The binder covers the exposed edge of a β-sheet on its target, together with an adjoining helix and nearby loops. This surface offers backbone groups for strand pairing and a mix of hydrophobic and charged side chains. It belongs to a eukaryotic ribosomal protein/NADH dehydrogenase domain-containing protein.

Target sequence: MSKAAFAGLKTLQELRFHLCQTSKGSEGVRNFLMSSYKNLKAASPTTPVLIREASGIEGKLYARYDYGVEKCVKLEGLDAKEVEKCLRDLVSSAP

Starting minibinder, 67 residues: GRDRYRIDLSPDGEEYREPLVFVYDENGNLLFSIETTDPYITLPRGDYIIRMVPKGSETVVTDRVIQ

Predicted complex (target, then binder):
């Protein structure tokens, strides 16, 4: 199940998470990363994953694809399961 | 080339003015620092911790990079 969720990561040029270290709105992003960080690294050792932590910023996830194409999904307020779904959707929507 | 990746340093669609950027290895050892107007940094493959201090700001942005 979680292996399939990350199957398309190899086709991404970059994956970027934005989160606040302490806010409630970023709790789901923090929980998802805490539980899935190793799986993310293992699934795509060649794709950079950037985790940005800054006070007061909104939770977001960016995926950069080939040819400079980039998509952004808001993660603010989502729980960890919903964050995983957002990631899976971004990975599956690669051209 | 292939062993180097461009990493977007732009926060939330806003450009920081001439941020001071500190690049650390995964163990927290400082590798180098730079002041730059380029919103991108190119690094060899590896894991990094990047701290950015925008000019005139007390706010610190910390990036953890997995390559």
């Amino acid at each position: 199940m979680s292996k399939a969720a990350f199957a398309g990561l190899k086709t991404l040029q970059e994956l970027r998470f934005h989160l606040c270290q302490t806010s409630k709105g970023s709790e789901g992003v923090r929980n998802f990363l805490m539980s899935s960080y190793k799986n993310l690294k293992a699934a795509s050792p060649t794709t950079p994953v950037l985790i940005r932590e800054a006070s007061g910023i909104e939770g977001k996830l960016y995926a950069r694809y080939d040819y400079g194409v980039e998509k952004c999904v808001k993660l603010e307020g989502l729980d960890a399961k919903e964050v995983e779904k957002c990631l899976r959707d971004l990975v599956s929507s690669a051209p | 080339g292939r062993d180097r990746y461009r990493i977007d340093l732009s926060p939330d669609g806003e450009e920081y003015r001439e941020p001071l950027v500190f690049v650390y290895d995964e163990n927290g050892n400082l590798l180098f620092s730079i002041e730059t107007t380029d919103p991108y940094i190119t690094l060899p493959r590896g894991d990094y911790i990047i701290r950015m201090v925008p000019k005139g700001s007390e706010t610190v942005v910390t990036d953890r990079v997995i390559q």

All structures and effects on binding here are computed, so treat them as plausible estimates rather than measurements.

At the start, the binder's sixth strand pairs with the target's sheet: binder Thr62, Arg64 and Ile66 form backbone hydrogen bonds with target Glu53, Ile51 and Val49, respectively. Binder Asp8, Asp47 and Asp63 form salt bridges with target Arg16, Lys41 and Arg52. Every change is made in the binder, and each variant is built on the running best, initially this starting design.

Predicted binding after p.Arg64Val and p.Ile66Glu remains comparable. Binder Arg64 had a salt bridge with target Glu53, and Ile66 lay against target Tyr37, Lys41 and Val49. The binder now docks differently, and neither new residue keeps a steady contact, so the tie says little about what the original pose tolerates. The starting design stays.

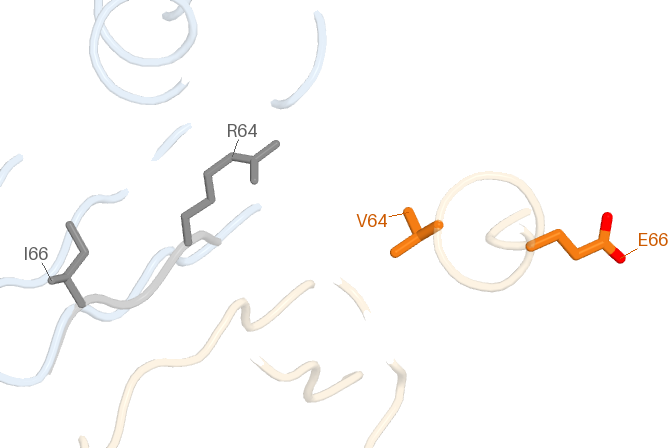
Close-up of p.Ile66Glu and p.Arg64Val with the old binder overlaid on the new pose, old side chains gray and new ones orange; target residues, otherwise blue, are too distant to appear. Here and below, any dashes link polar atoms that lie close in one sampled model; the text goes by what most predictions agree on, which may be fewer bonds.

Relative to the running best, p.Asp47Tyr with p.Asp63Phe makes the modelled interaction far weaker. Aromatic rings replace the carboxylates that paired with target Lys41 and Arg52, and the binder can no longer be placed reliably. Lost charge pairing and added bulk are both possible causes.

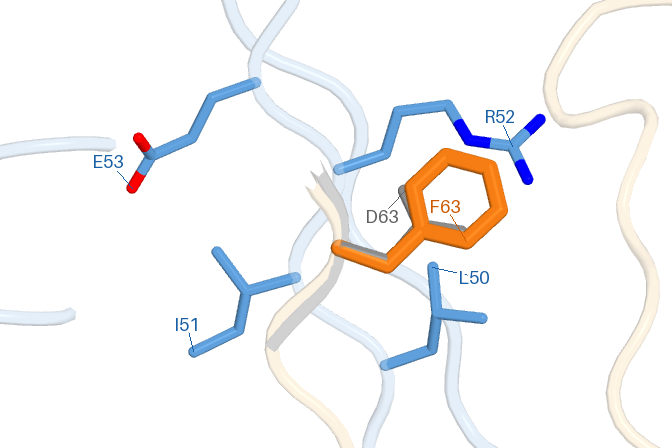
The p.Asp63Phe change, overlaid on the earlier pose beside target Leu50, Ile51, Arg52 and Glu53.

Incorporating p.Tyr5Met, p.Asp63Ile and p.Arg64Thr is expected to boost affinity. Met5 still rests on target Pro48, Ile63 on target Leu50 and Arg52, and Thr64 keeps the backbone bond to target Ile51. Positions 63 and 64 give up their salt bridges, but binder Pro11, Asp12 and Glu14 gain contacts with target His18, Tyr62 and Arg52. Isoleucine and threonine are β-branched and favor strands, which may steady the pairing. This variant becomes the running best.

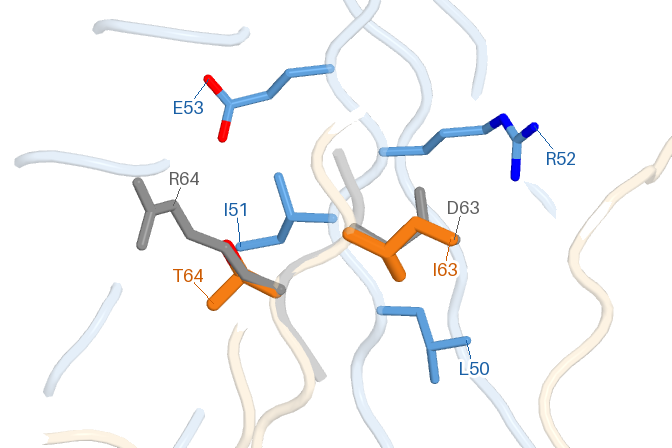
The p.Asp63Ile and p.Arg64Thr changes along target Leu50 to Glu53.

Computed binding deteriorates after p.Glu26Gln and p.Ile66Asn. Asn66 keeps the strand pairing and hydrogen-bonds to target Tyr37, but lacks isoleucine's packing against target Lys41 and Val49. That lysine also loses its salt bridges to binder positions 26 and 47. The new polar bonds apparently do not repay these losses.

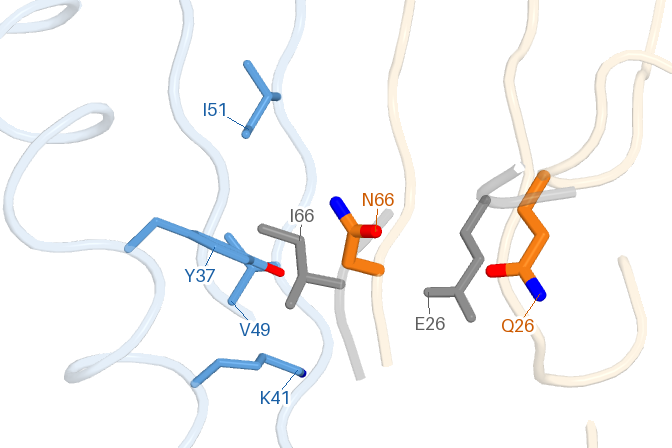
The p.Ile66Asn and p.Glu26Gln changes with target Tyr37, Lys41, Val49 and Ile51.

Against the running best, p.Thr64Lys with p.Gln67Arg makes the predicted interaction weaker. The binder shifts, losing the backbone bond from position 64 to target Ile51 and the contact from position 67 to target Pro48. Neither long, positive side chain finds a lasting partner.

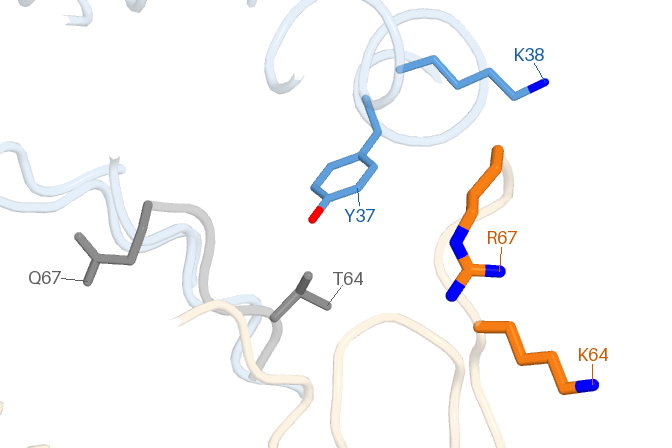
The p.Gln67Arg and p.Thr64Lys changes with target Tyr37 and Lys38, the old binder overlaid on the new pose.

Incorporating p.Asp12Tyr and p.Val60Gln is expected to reduce affinity sharply. Binder Asp12 had hydrogen-bonded to target Tyr62, while Val60 only grazed the target around Glu53. No dependable pose emerges, so a poor fit of tyrosine in the loop is only a conjecture.

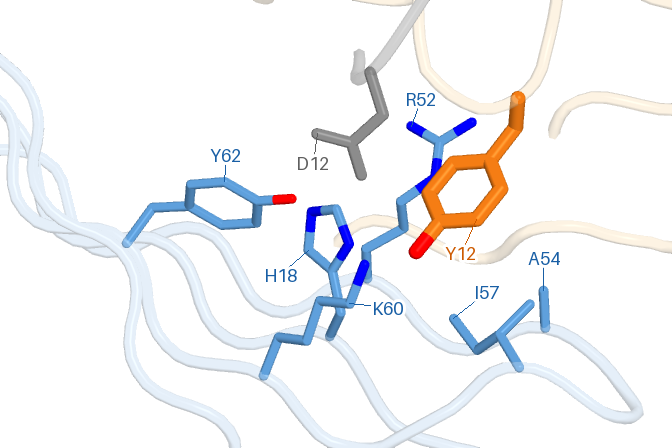
The p.Asp12Tyr change, overlaid on the earlier pose near target His18, Arg52, Ile57 and Tyr62.

Modelled binding after p.Asp12Tyr, p.Asp47Tyr and p.Met52Ala deteriorates greatly. Position 12 trades its bond to target Tyr62 for packing on target Ile57, position 47 leaves target Lys41 for Tyr37, and position 52 loses a faint contact with target Arg52. Binder Pro11 and Glu14 also let go of that arginine. The aromatic contacts seem a poor exchange for the salt bridges and loop packing.

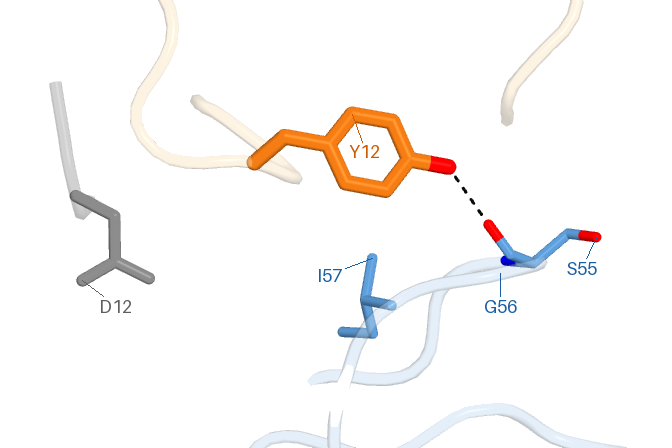
The p.Asp12Tyr change beside target Ser55, Gly56 and Ile57, the old binder overlaid on the new pose.

Relative to the running best, p.Arg45Ile with p.Thr64Lys makes the computed interaction much weaker. Binder Arg45 had touched target Thr46 and bonded to its backbone, which an isoleucine side chain cannot do, and Thr64 had paired with target Ile51. The new placement is too uncertain to show which change matters more.

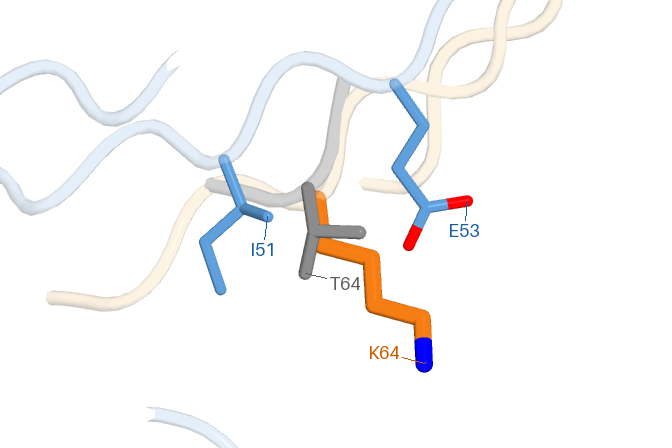
The p.Thr64Lys change with target Ile51 and Glu53.

Incorporating p.Leu9Asp, p.Ser10Tyr and p.Ile66Arg is predicted to reduce affinity greatly. Binder Leu9 had a backbone bond to target Arg52, which Ser10 also brushed, and Ile66 sat among target Tyr37, Lys41 and Val49. Arginine plausibly suits that largely hydrophobic site badly, especially beside a lysine, but there is no trustworthy pose to confirm it.

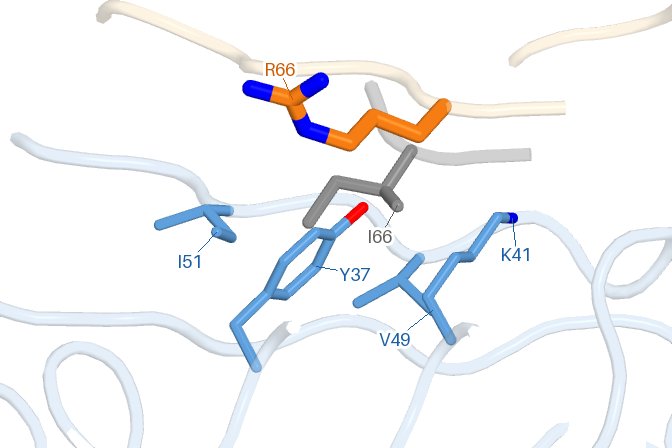
The p.Ile66Arg change with target Tyr37, Lys41, Val49 and Ile51.

Predicted binding deteriorates after p.Glu14Ile, p.Tyr16Ala and p.Gln67Ile. Ile67 stays on target Pro48 and adds a backbone bond to target Lys41, while Ile14 meets target Ile57. However, target Arg52 loses its salt bridge with binder Glu14 and its hydrogen bond with binder Tyr16, which may outweigh those gains.

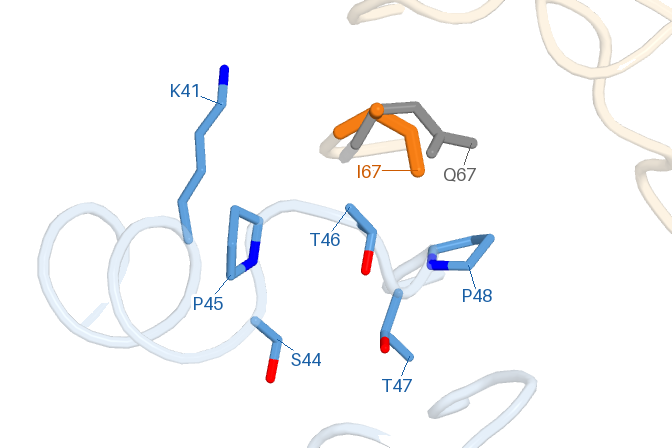
The p.Gln67Ile change beside target Lys41 and Ser44 to Pro48.

Compared with the running best, p.Asp12Gln with p.Glu14Pro makes the modelled interaction weaker. The hydrogen bond to target Tyr62 and the loop's salt bridge to target Arg52 disappear, and Gln12 only skims the arginine. Binder Leu9 and Pro11 lose contacts too, suggesting that the loop rearranges, perhaps because proline restricts its backbone.

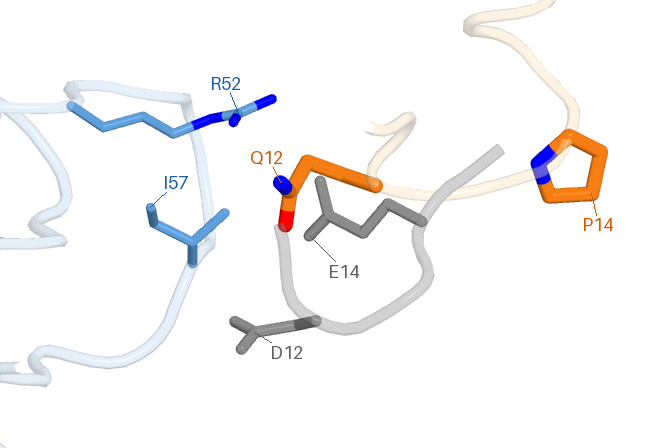
The p.Asp12Gln and p.Glu14Pro changes near target Arg52 and Ile57, the old binder overlaid on the new pose.

Incorporating p.Asp47Tyr and p.Thr64Lys is expected to reduce affinity steeply. Tyr47 leans on target Lys41 without aspartate's salt bridge, while Lys64 keeps the backbone pairing and gains a salt bridge to target Glu53. These contacts do not explain so large a drop.

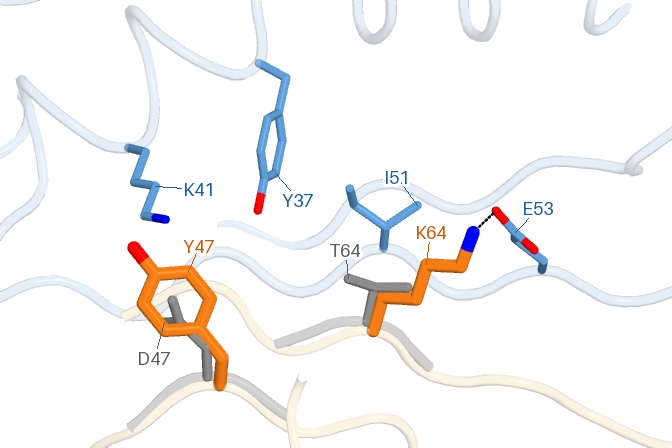
The p.Thr64Lys and p.Asp47Tyr changes with target Tyr37, Lys41, Ile51 and Glu53.

Computed binding improves after p.Ile63Asp and p.Ile66Leu. Asp63 restores the starting salt bridge to target Arg52, and Leu66 touches the same target residues as isoleucine did. Binder Pro11 moves from target His18 to Arg16. Either the recovered charge pair or leucine's shape could be responsible, and both changes are carried forward.

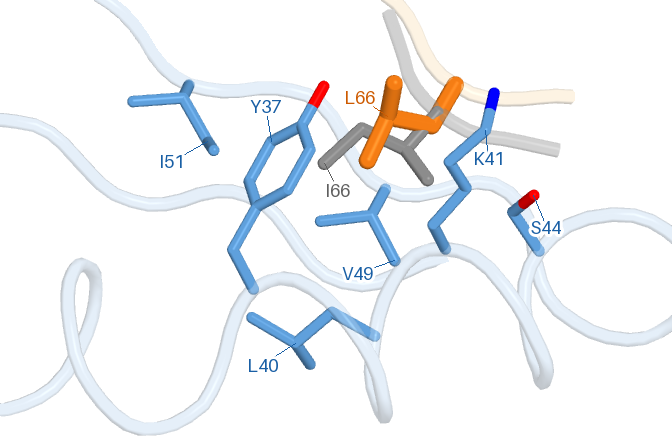
The p.Ile66Leu change among target Tyr37, Leu40, Lys41, Ser44, Val49 and Ile51.

Relative to this running best, p.Asp8Arg with p.Leu66Ile makes the predicted interaction weaker. Arg8 gains a salt bridge to target Glu70, but lies against target Arg16, a like charge. Position 66 shifts its packing from target Tyr37 and Val49 toward Ile51, and binder Pro11 and Glu26 lose contacts. Several new backbone bonds form as well, so the contacts give no clear cause.

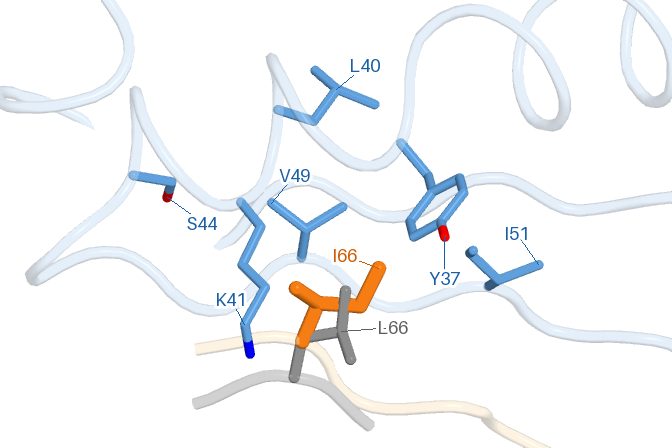
The p.Leu66Ile change surrounded by target Tyr37, Lys41, Val49 and Ile51.

Incorporating p.Asp3Asn and p.Pro19Ala is expected to boost affinity. Neither position held the target before, and now Asn3 merely brushes target Pro48. Elsewhere, binder Arg4 and Arg6 gain backbone bonds to target Arg64 and Glu14, and Met5 reaches target Leu50, while binder Leu9 and Pro11 lose contacts. The benefit is probably indirect: removing a proline from the second strand might help the first settle. Both changes join the running best.

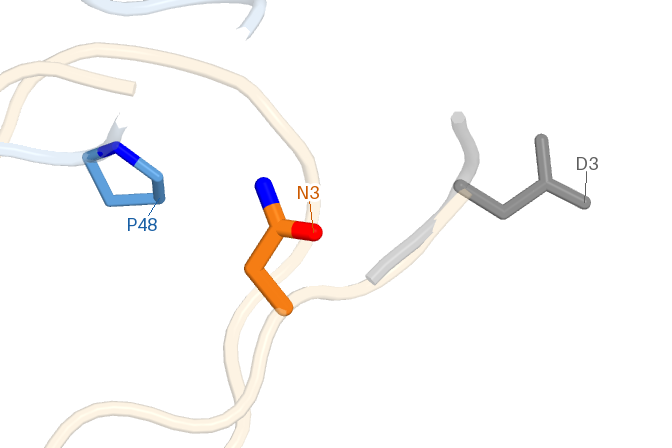
The p.Asp3Asn change near target Pro48, the old binder overlaid on the new pose.

Modelled binding after p.Arg4Lys and p.Arg6Ala deteriorates. Both positions lose their backbone bonds to the target, and binder Asp8 loses its salt bridge to target Arg16. Binder Arg6 had packed against that same arginine, so any relief from like-charge repulsion seems smaller than the cost of loosening the first strand.

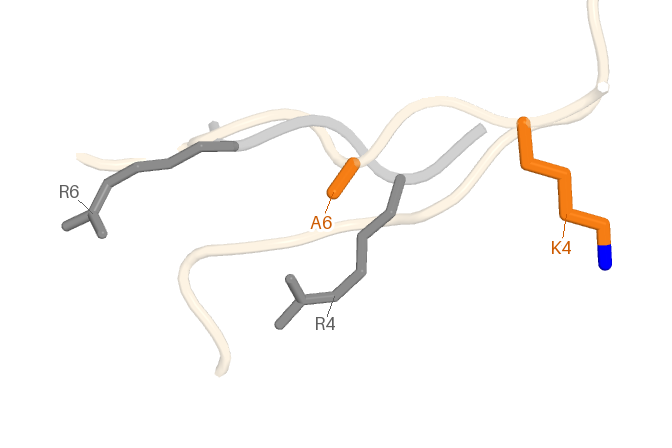
The p.Arg6Ala and p.Arg4Lys changes, the old binder overlaid on the new pose, with no target residue near enough to draw.

Against the running best, p.Met5Tyr with p.Pro11Val makes the computed interaction stronger. Tyr5, the starting residue, keeps methionine's contacts with target Pro48 and Leu50 but not Glu14. Val11 lightly touches target Arg52 and Ile57 in place of proline's backbone bond to the arginine, and binder Val65 gains packing on target Leu50. A better hydrophobic fit is possible, though the contacts do not settle it. Both changes are kept.

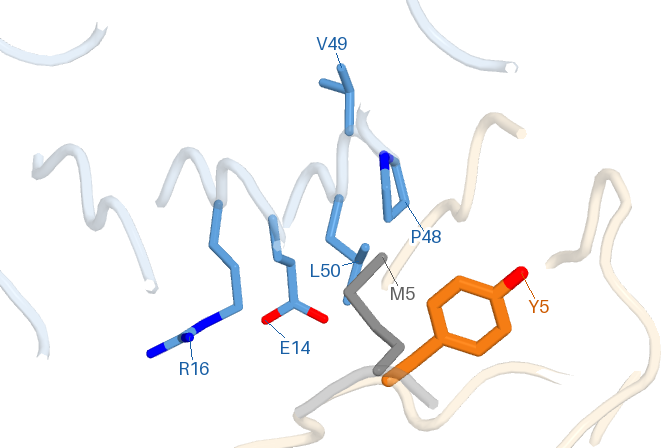
The p.Met5Tyr change with target Glu14, Arg16, Pro48, Val49 and Leu50.

This variant is the overall best, predicted to bind far better than the start, with a confidently modelled interface. Its net changes are p.Asp3Asn, p.Pro11Val, p.Pro19Ala, p.Arg64Thr and p.Ile66Leu.

Final sequence: GRNRYRIDLSVDGEEYREALVFVYDENGNLLFSIETTDPYITLPRGDYIIRMVPKGSETVVTDTVLQ

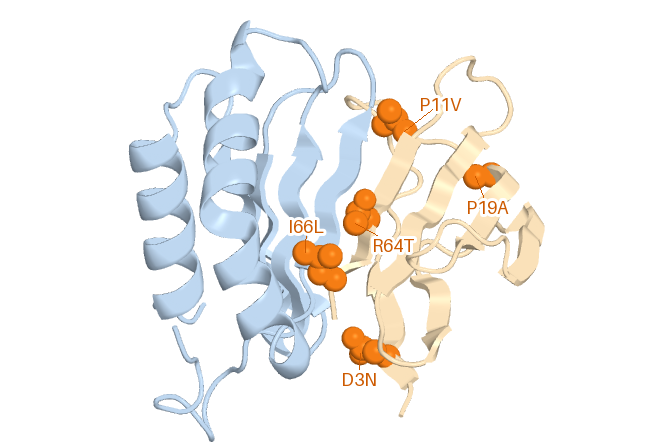
The whole final complex, target pale blue and binder pale orange, with side chains that differ from the start as orange spheres.

The predictions favor a binder that extends the target's sheet through backbone bonds at binder positions 62, 64 and 66. Since changes always come in groups, preferences at single positions are inferences. Position 66 appears to want an aliphatic side chain such as leucine beside target Tyr37, and threonine suits position 64. Binder Val61, Val65 and Tyr5 supply packing over target Ala54, Leu50 and Pro48. Around this core, the favored design places aspartates at 8, 47 and 63 opposite target Arg16, Lys41 and Arg52, although isoleucine is workable at 63, and it keeps its own Arg4 and Arg6.

The predictions argue against tyrosine at binder positions 12 or 47, lysine at 64, and removal of binder Glu14, each of which appears only in poorer variants. Polar or charged residues at 66 accompany either weaker predicted binding or a different pose. An extra salt bridge or aromatic contact is no guarantee of a gain, so judge it by what happens to the rest of the interface.